Why begin with R41? Because this arginine, on a helix of the target, an XRE family transcriptional regulator from bacteria, is a fixed positive charge in a site that also offers greasy surface at F69, V70 and L71. The binder is a nanobody, numbered here sequentially along its chain. Structures and binding outcomes alike are computed, never measured: each verdict is inferred from a modelled interface.

The target's sequence: MRTAVPDLLPAKVKRTLAKLGADIALARRKRSLTTVMMAERLGVAKSTYLKVEKGDPSVGMGTYAMTFFVLGFDQALGEIVDPKRDDQGLLLDAERLPQRVRARRTLRAL

The starting binder's sequence: QVQLVESGGGLVQPGRSLRLSCAASGYTISDHLMAWYRQAPGKQRELVASIYSNGRTFYADSVKGRFTISRDNGKNTVYLQMNSLKPEDTAVYYCNVNFSPYWGQGTQVTVSS

This is the structural model for those sequences.
């Protein structure tokens, strides 16, 4: 029987997920959304959504991504490993590709 | 600079209809959710309707079946069609982009005999 992902996570990662879950709950309340409304918008059982607010690592990434979409954070999700914000990746590209110029920041969303 | 301008409010009798508009500038609405909130005097601002970029819509229970949110991406505008208005719908109505902290002046809707 497969061991659940939570049993293998470093304490720092578990803490980060718990914080994410609490921040999701706060963001939901600030938007005047109930947990029932969130479950409806996600198309999941309320019990599944409540695990998201606990930062439960057994909940699939797709459910977290939908939660971000429903709360209006889908753009932020796409920026986590944005190449323009990855300083290490930019340095590695410069070692392989001479004279690459960093792209200008674009404020298209706001 | 993002600007949201609500319009279409007014004084109407119960049972009548109004159509609210929210014109956005400095922000392209097509990829983002848009929402209508309302705030009655002495009450907290409440979420009335949402429309997501994938076209899904959601409504507060108090307005389901009476209100319809829609968008016209070509005009960068969001609408709230409000049918069968009740005195309880009296409030200042605000549109909101992406649940952001930016708010326009709102448009007053007053439903009174």
């Amino acid at each position: 029987m497969r061991t659940a992902v939570p049993d293998l996570l470093p304490a720092k990662v578990k803490r980060t997920l718990a914080k994410l879950g609490a921040d999701i709950a706060l963001a939901r309340r600030k938007r005047s959304l109930t947990t029932v409304m969130m479950a409806e918008r996600l198309g999941v059982a309320k019990s599944t959504y409540l695990k998201v607010e606990k930062g439960d690592p057994s909940v699939g990434m797709g459910t977290y991504a939908m939660t971000f979409f429903v709360l209006g954070f889908d753009q932020a999700l796409g920026e986590i490993v944005d190449p323009k914000r990855d300083d290490q990746g930019l340095l590695l590209d410069a070692e392989r590709l001479p004279q690459r110029v960093r792209a200008r920041r674009t404020l298209r969303a706001l | 600079q993002v600007q949201l301008v609500e319009s279409g409010g007014g004084l109407v009798q119960p049972g009548r209809s109004l159509r609210l508009s929210c014109a956005a500038s400095g922000y392209t609405i097509s990829d983002h959710l848009m929402a209508w909130y309302r705030q009655a005097p002495g009450k907290q601002r409440e979420l009335v309707a949402s429309i997501y970029s994938n076209g899904r819509t959601f409504y507060a229970d108090s307005v389901k079946g009476r209100f319809t949110i829609s968008r016209d991406n070509g005009k960068n505008t969001v609408y709230l069609q409000m049918n069968s208005l009740k005195p309880e719908d009296t409030a200042v109505y605000y549109c909101n982009v992406n649940f952001s902290p930016y708010w326009g002046q709102g448009t007053q809707v007053t439903v009174s005999s």

How does the starting design meet this site? The binder's S50 and Y52 hydrogen-bond to the target's R41, and its R56 bonds to that residue's backbone. F58 lies against E40 and R41, Y52 and N54 reach F69, and F99 covers R31 and L71. This is the first incumbent, meaning the best design so far, against which each new design is compared.

Do the substitutions L33→I + F99→S + P101→L, made together in the starting binder, tend to improve or spoil binding to the target? They are predicted to spoil it, by a large margin. The binder's L33 only grazes V70 and G72, and P101 has no lasting contact, but F99 rests on R31 and L71. The model cannot place the new design reliably, so there are no new contacts to compare. Losing the large aromatic F99 may contribute, though the three changes cannot be separated. The starting design remains the incumbent.

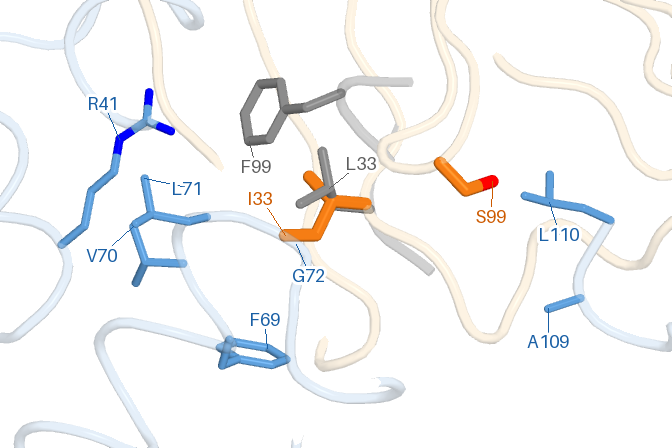
Close-up of L33→I and F99→S, with the variant laid onto the earlier design's pose: old side chains gray, new ones orange, and target residues, including F69, V70, L71 and G72, blue. Here and below, any dashes link polar atoms that lie close in one sampled model; the text counts only contacts that most of the models share.

Does F99→S + P101→L, leaving the binder's L33 alone, weaken or strengthen the association with the target? It weakens it, the prediction says, and again by a lot. Once more the model finds no dependable placement. Serine is much smaller than phenylalanine and may not replace its cover over R31 and L71, but P101→L changes at the same time and could share the blame. The incumbent stands.

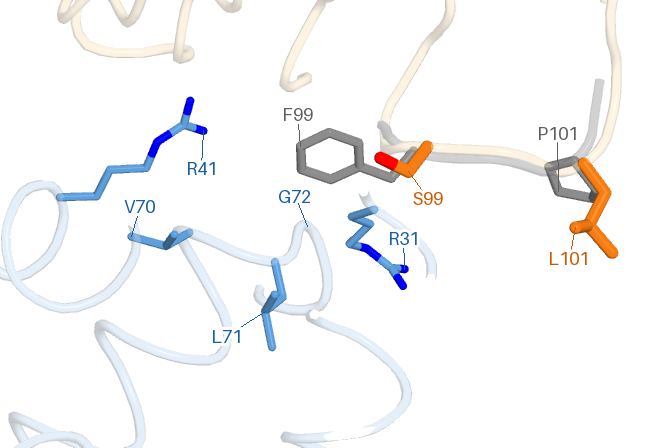
Close-up of F99→S and P101→L, with the variant laid onto the earlier design's pose, near the target's R31, V70, L71 and G72.

Is S50→D + N54→D worth pursuing for binding? Yes, it is predicted to bind better, a plain gain. S50 starts with a hydrogen bond to R41; D50 forms a salt bridge with it instead, a likely benefit since the charges are opposite. Against that, Y52 loses its own hydrogen bond to R41, and position 54 goes from resting on F69 to brushing it. The pair is untested apart, so neither change earns sole credit. This design becomes the incumbent, carrying D50 and D54.

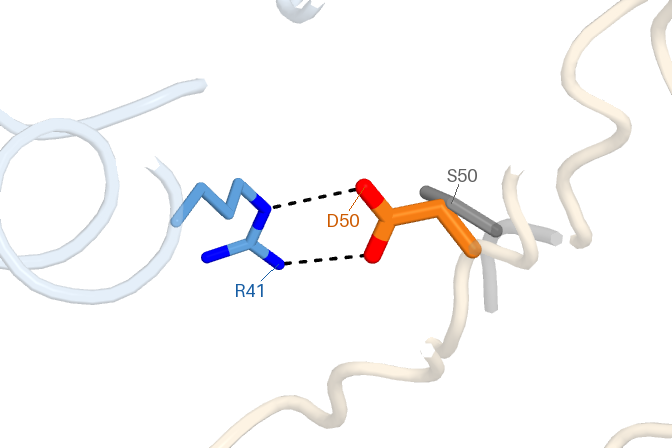
Close-up of S50→D beside the target's R41.

Does L33→I + F99→S + P101→L, now added to D50 and D54, confer improved recognition of the target? Yes, predicted recognition plainly improves. I33 settles against F69 and V70, and L101 against K30 and R31. S99 still touches R31 and L71, makes a hydrogen bond to R31 through its own backbone, and uses its side chain to bond to the backbone of V70. Some contacts go: L47 leaves the target's L33, Y52 its bond to V70's backbone, and K64 its salt bridge with E40. The same trio fails in the starting binder, so its value seems to depend on the changes at 50 and 54, though the contacts don't show how. The new incumbent carries all five substitutions.

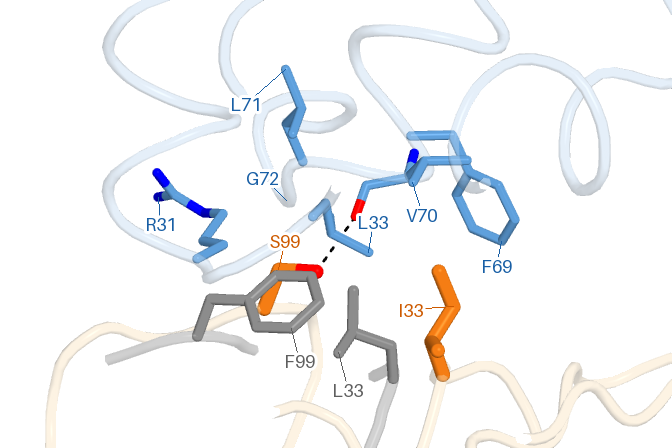
Close-up of L33→I and F99→S near the target's R31, F69, V70, L71 and G72.

Would F58→I + N98→S + L101→V tend to improve or spoil binding? It tends to spoil it, with a large predicted loss. In the incumbent F58 lies along E40 and R41, L101 covers K30 and R31, and N98 merely skims L71 and G72. The new design has no trustworthy pose. Two of the changes trim greasy side chains that make real contact, which may matter, but this combination cannot say which one does the harm. The incumbent is kept.

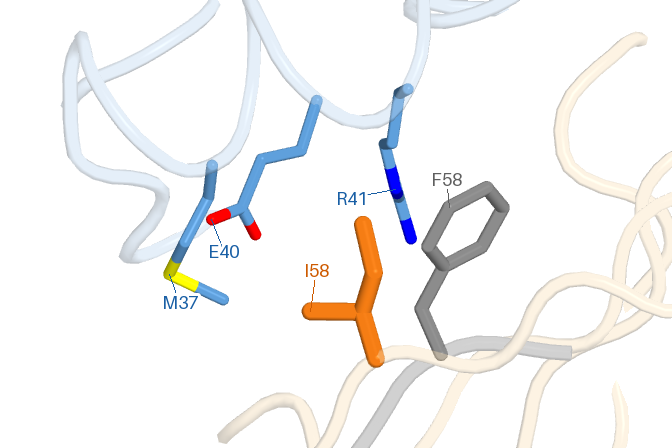
Close-up of F58→I near the target's M37, E40 and R41.

Does R56→K weaken or strengthen the association of the binder with the target? It is predicted to do neither. R56 hydrogen-bonds to the backbone of R41, while K56 finds no stable partner. Lysine keeps the positive charge, but the contacts don't explain why losing the bond costs so little. With no gain to carry forward, R56 stays in the incumbent.

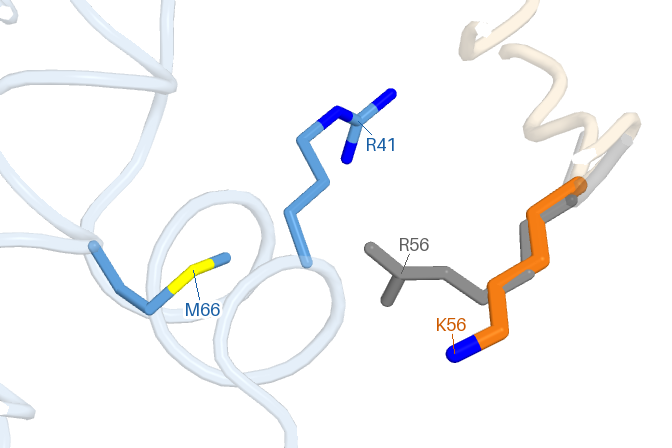
Close-up of R56→K near the target's R41 and M66.

Is F58→L worth pursuing for binding? No, it is expected to bind far worse. This is a single substitution, so the loss belongs to position 58. F58 rests on E40 and R41; with L58 the model no longer settles on a pose. Leucine is greasy but smaller and not aromatic, which is probably not enough here. The incumbent is unchanged.

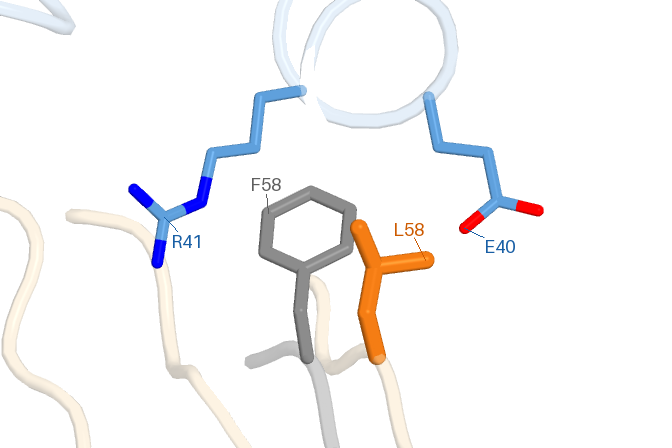
Close-up of F58→L near the target's E40 and R41.

Does D50→N + R56→Y + S99→D confer improved recognition of the target? No, predicted recognition worsens greatly. N50 has no charge with which to keep the salt bridge to R41, a plausible part of the trouble. R56 also gives up its place by R41's backbone, and S99 its contacts with R31, V70 and L71. The result has no reliable pose, and the three effects cannot be untangled. The incumbent holds.

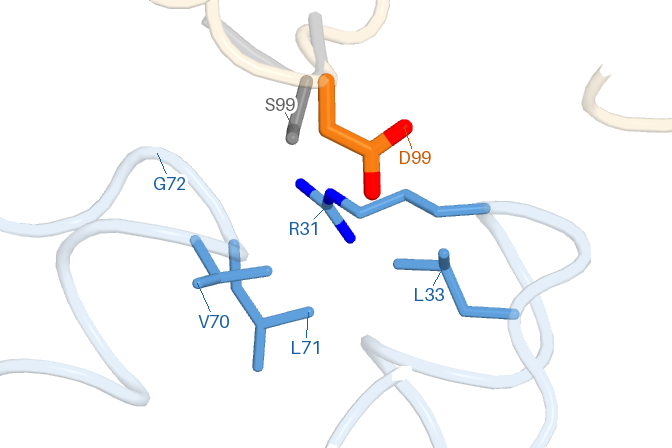
Close-up of S99→D, with the variant laid onto the earlier design's pose, near the target's R31, V70, L71 and G72.

Taken alone, does F58→I tend to improve or spoil binding? It tends to spoil it, again with a large predicted drop. F58 sits against E40 and R41, and no dependable pose survives its replacement. Like leucine, isoleucine is greasy but lacks the aromatic ring, so the ring seems to be what this spot needs. This single change is enough to sink a design, whatever N98→S and L101→V add. F58 stays.

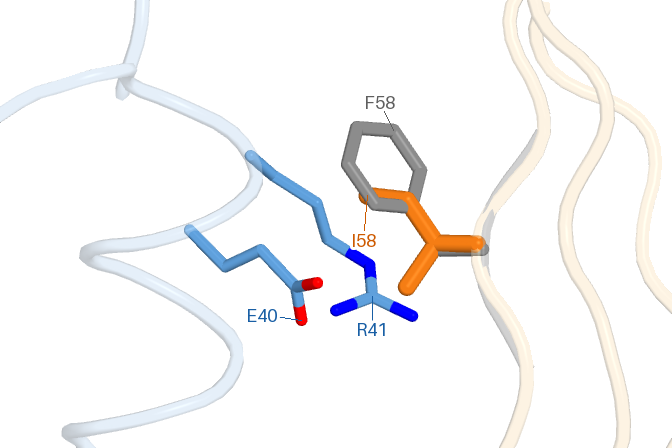
Close-up of F58→I, with the variant laid onto the earlier design's pose, near the target's E40 and R41.

Does L101→T weaken or strengthen the association with the target? It weakens it, by a plain predicted margin. L101 lies over K30 and R31; T101 keeps no lasting contact, although Y37 now leans on R31. Threonine is smaller and more polar, so it probably offers less greasy surface. L101 remains in the incumbent.

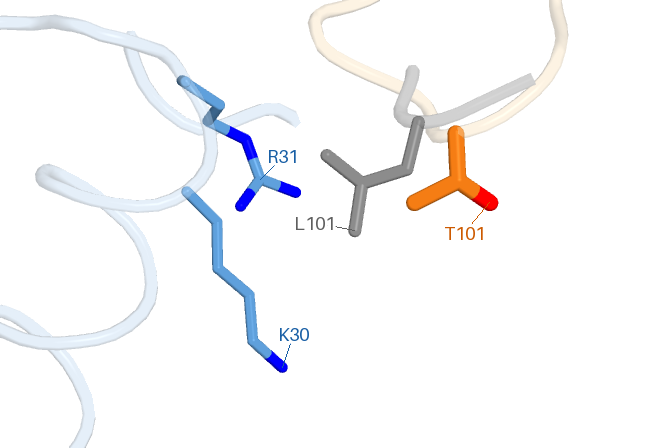
Close-up of L101→T near the target's K30 and R31.

Is I33→V worth pursuing for binding? No, it is predicted to bind far worse. I33 touches both F69 and V70, and V33 keeps only F69. Elsewhere S99 loses its bond to V70's backbone and its contact with L71, and L101 lets go of K30. New contacts from L47 to the target's L33 and M37, and from N98 to G72, don't make up for this. Valine is slightly smaller, which may be enough to loosen the fit. I33 is retained.

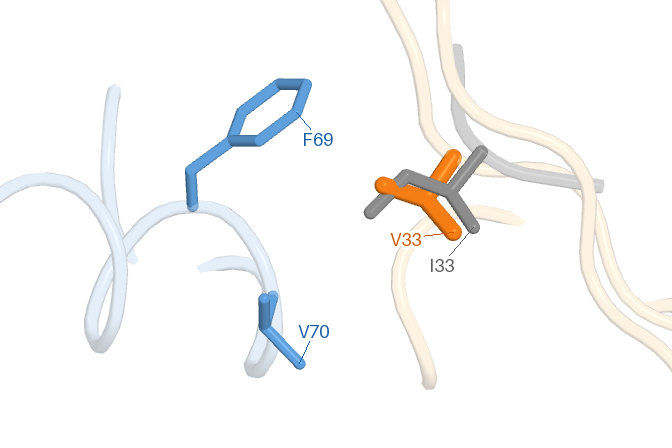
Close-up of I33→V near the target's F69 and V70.

Does I33→W + S99→F + L101→E confer improved recognition? No, recognition worsens sharply in the prediction. W33 and E101 hold no steady contact, and F99 keeps only R31. Y52 regains its bond to V70's backbone and K64 its salt bridge with E40, yet the design still falls far behind. Tryptophan may simply be too bulky for position 33, but the changes come as a set. The incumbent survives.

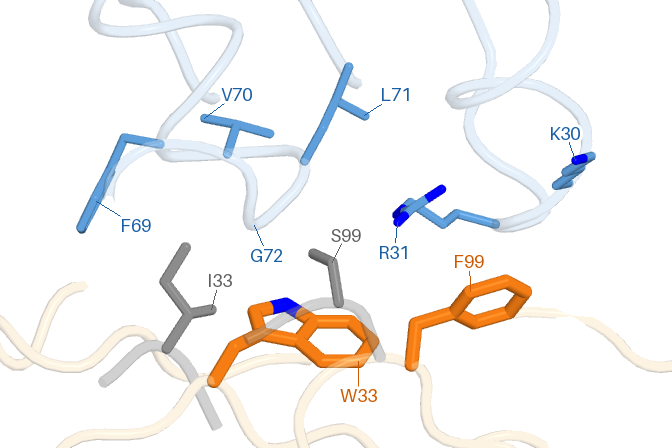
Close-up of I33→W and S99→F near the target's K30, R31, F69, V70, L71 and G72.

Would D50→S + R56→S tend to improve or spoil binding to the target? It tends to spoil it, with a large predicted loss and no reliable pose. D50 holds R41 by a salt bridge, and R56 bonds to the same residue's backbone. Serine is small and uncharged, so neither replacement can offer a charge, a likely handicap beside an arginine. Which change hurts more is unknown. The incumbent keeps both residues.

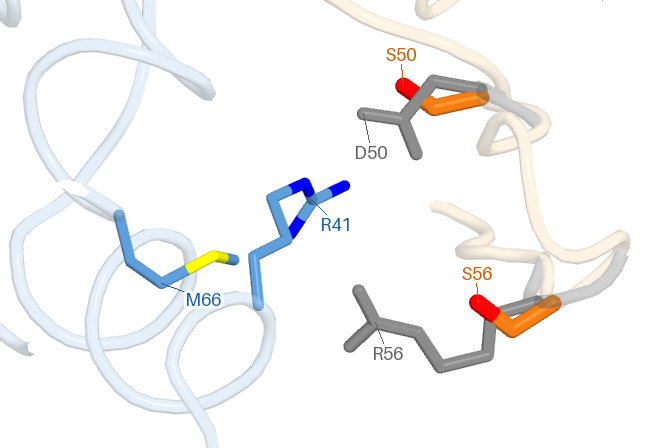
Close-up of D50→S and R56→S, with the variant laid onto the earlier design's pose, near the target's R41 and M66.

Does H32→N + I33→L + D54→N weaken or strengthen the association? It weakens it, and the predicted loss is large. Positions 32 and 54 have no steady contact before or after. L33, by contrast, only skims F69 and V70 where I33 sits firmly, and L101 comes away from K30 and R31. Leucine matches isoleucine in size but branches differently, which may explain the poorer fit, though the other two changes aren't ruled out. The incumbent stays.

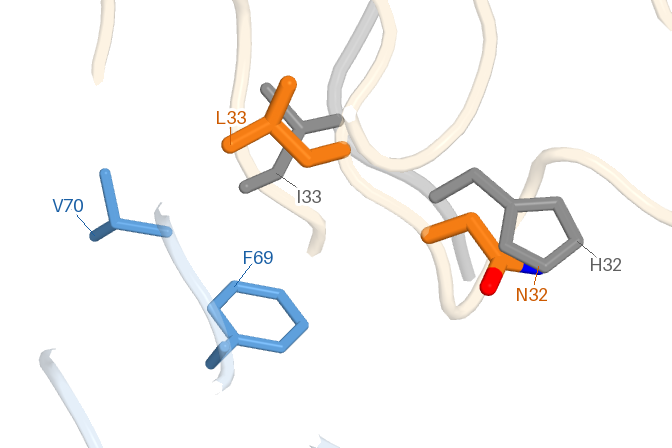
Close-up of H32→N and I33→L near the target's F69 and V70.

Is H32→N + F58→M + S99→F worth pursuing for binding? No, it is predicted to bind far worse, and its pose is uncertain. H32 has no steady contact to lose, but F58 touches E40 and R41, and S99 engages R31, V70 and L71. Methionine is greasy but not aromatic, so it may fall short at 58 as isoleucine and leucine do; the share owed to S99→F stays open. The incumbent is unchanged.

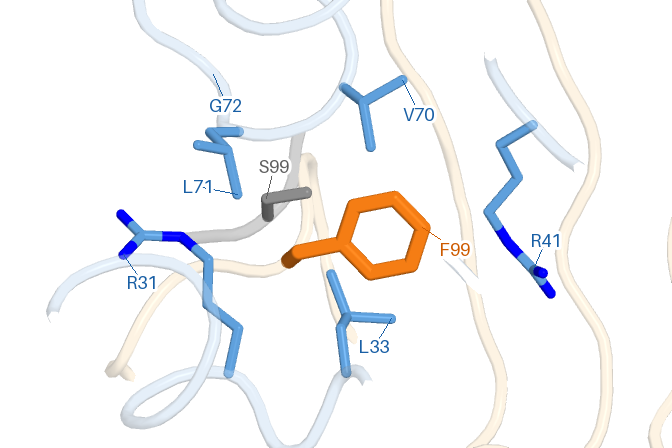
Close-up of S99→F near the target's R31, V70, L71 and G72.

Does I33→Y + D50→W + F58→Q confer improved recognition of the target? No, predicted recognition is far worse, with no dependable pose. The incumbent's I33 touches F69 and V70, D50 pairs with R41, and F58 covers E40 and R41. Tryptophan has no negative charge for R41 and glutamine no aromatic ring, so several useful features probably vanish at once. Their separate costs are unknown. The incumbent remains.

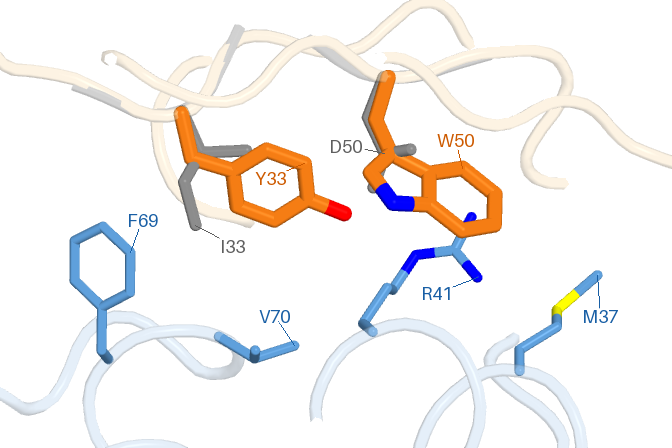
Close-up of I33→Y and D50→W, with the variant laid onto the earlier design's pose, near the target's M37, R41, F69 and V70.

Does S99→G tend to improve or spoil binding? It tends to spoil it, by a large predicted margin. G99 keeps the backbone hydrogen bond to R31 but loses the side-chain bond to V70's backbone and the contacts with R31 and L71. L101 also drops K30. Glycine has no side chain to do serine's work, the likeliest reason for the fall. S99 stays.

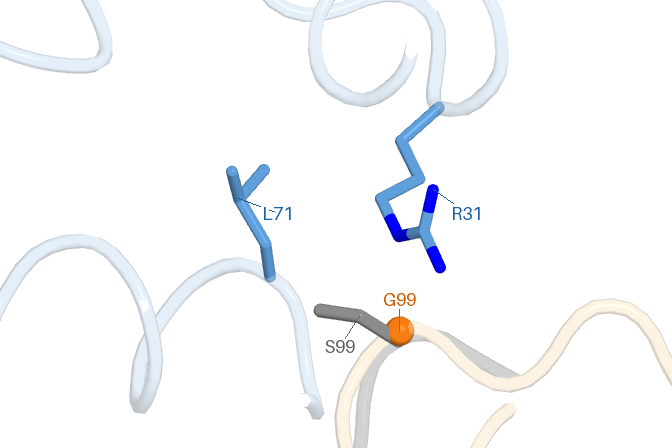
Close-up of S99→G, with the old binder laid onto the new pose, near the target's R31 and L71.

Does Y27→E weaken or strengthen the association of the binder with the target? It strengthens it, a plain predicted gain. Neither Y27 nor E27 has a steady contact with the target, so the contacts don't explain the improvement. Glutamate does add a negative charge, but any role for it is a guess. E27 joins the incumbent.

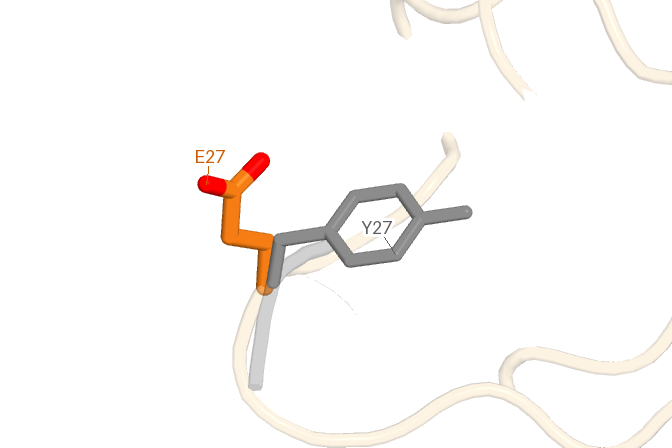
Close-up of Y27→E, with no target residue close enough to be drawn.

Which design finishes as the best? The one carrying Y27→E, L33→I, S50→D, N54→D, F99→S and P101→L, which is predicted to bind far better than the starting binder.

Its sequence: QVQLVESGGGLVQPGRSLRLSCAASGETISDHIMAWYRQAPGKQRELVADIYSDGRTFYADSVKGRFTISRDNGKNTVYLQMNSLKPEDTAVYYCNVNSSLYWGQGTQVTVSS

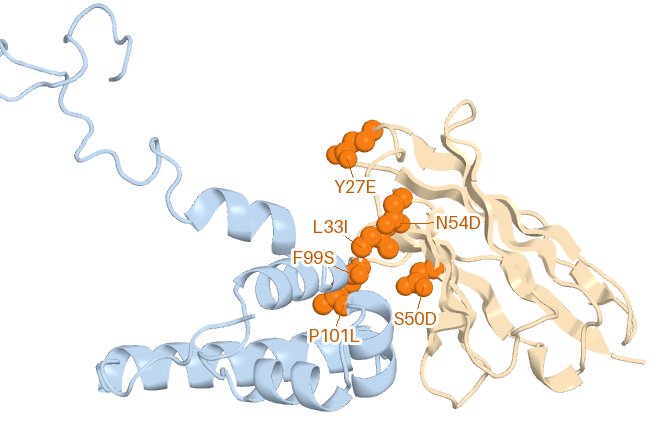
The whole final complex, with the target pale blue, the binder pale orange, and the side chains that differ from the start shown as orange spheres.

What, then, does this target want from a binder? The predictions favor an aromatic F58 against E40 and R41, since isoleucine and leucine each fail there alone. They favor isoleucine at 33, facing F69 and V70; even valine costs a lot. At 101 they prefer leucine over K30 and R31 to threonine. At 99 serine suits the evolved binder and glycine does not, though serine fails in the starting one.

An aspartate at 50, paired with R41, looks valuable, but its replacements were only tried alongside other changes. Position 56 accepts arginine or lysine; tyrosine and serine appear only in failing combinations. E27 helps for reasons the contacts don't reveal. Y37 and Y52 also touch the site, but no substitution tests them.

What is best avoided? Trimming the greasy contacts at 33 and 101, removing the ring at 58, or stripping the side chain from 99. It also pays to retest a failed combination once the surrounding binder has changed, because the same three substitutions can be predicted to fail in one background and help in another.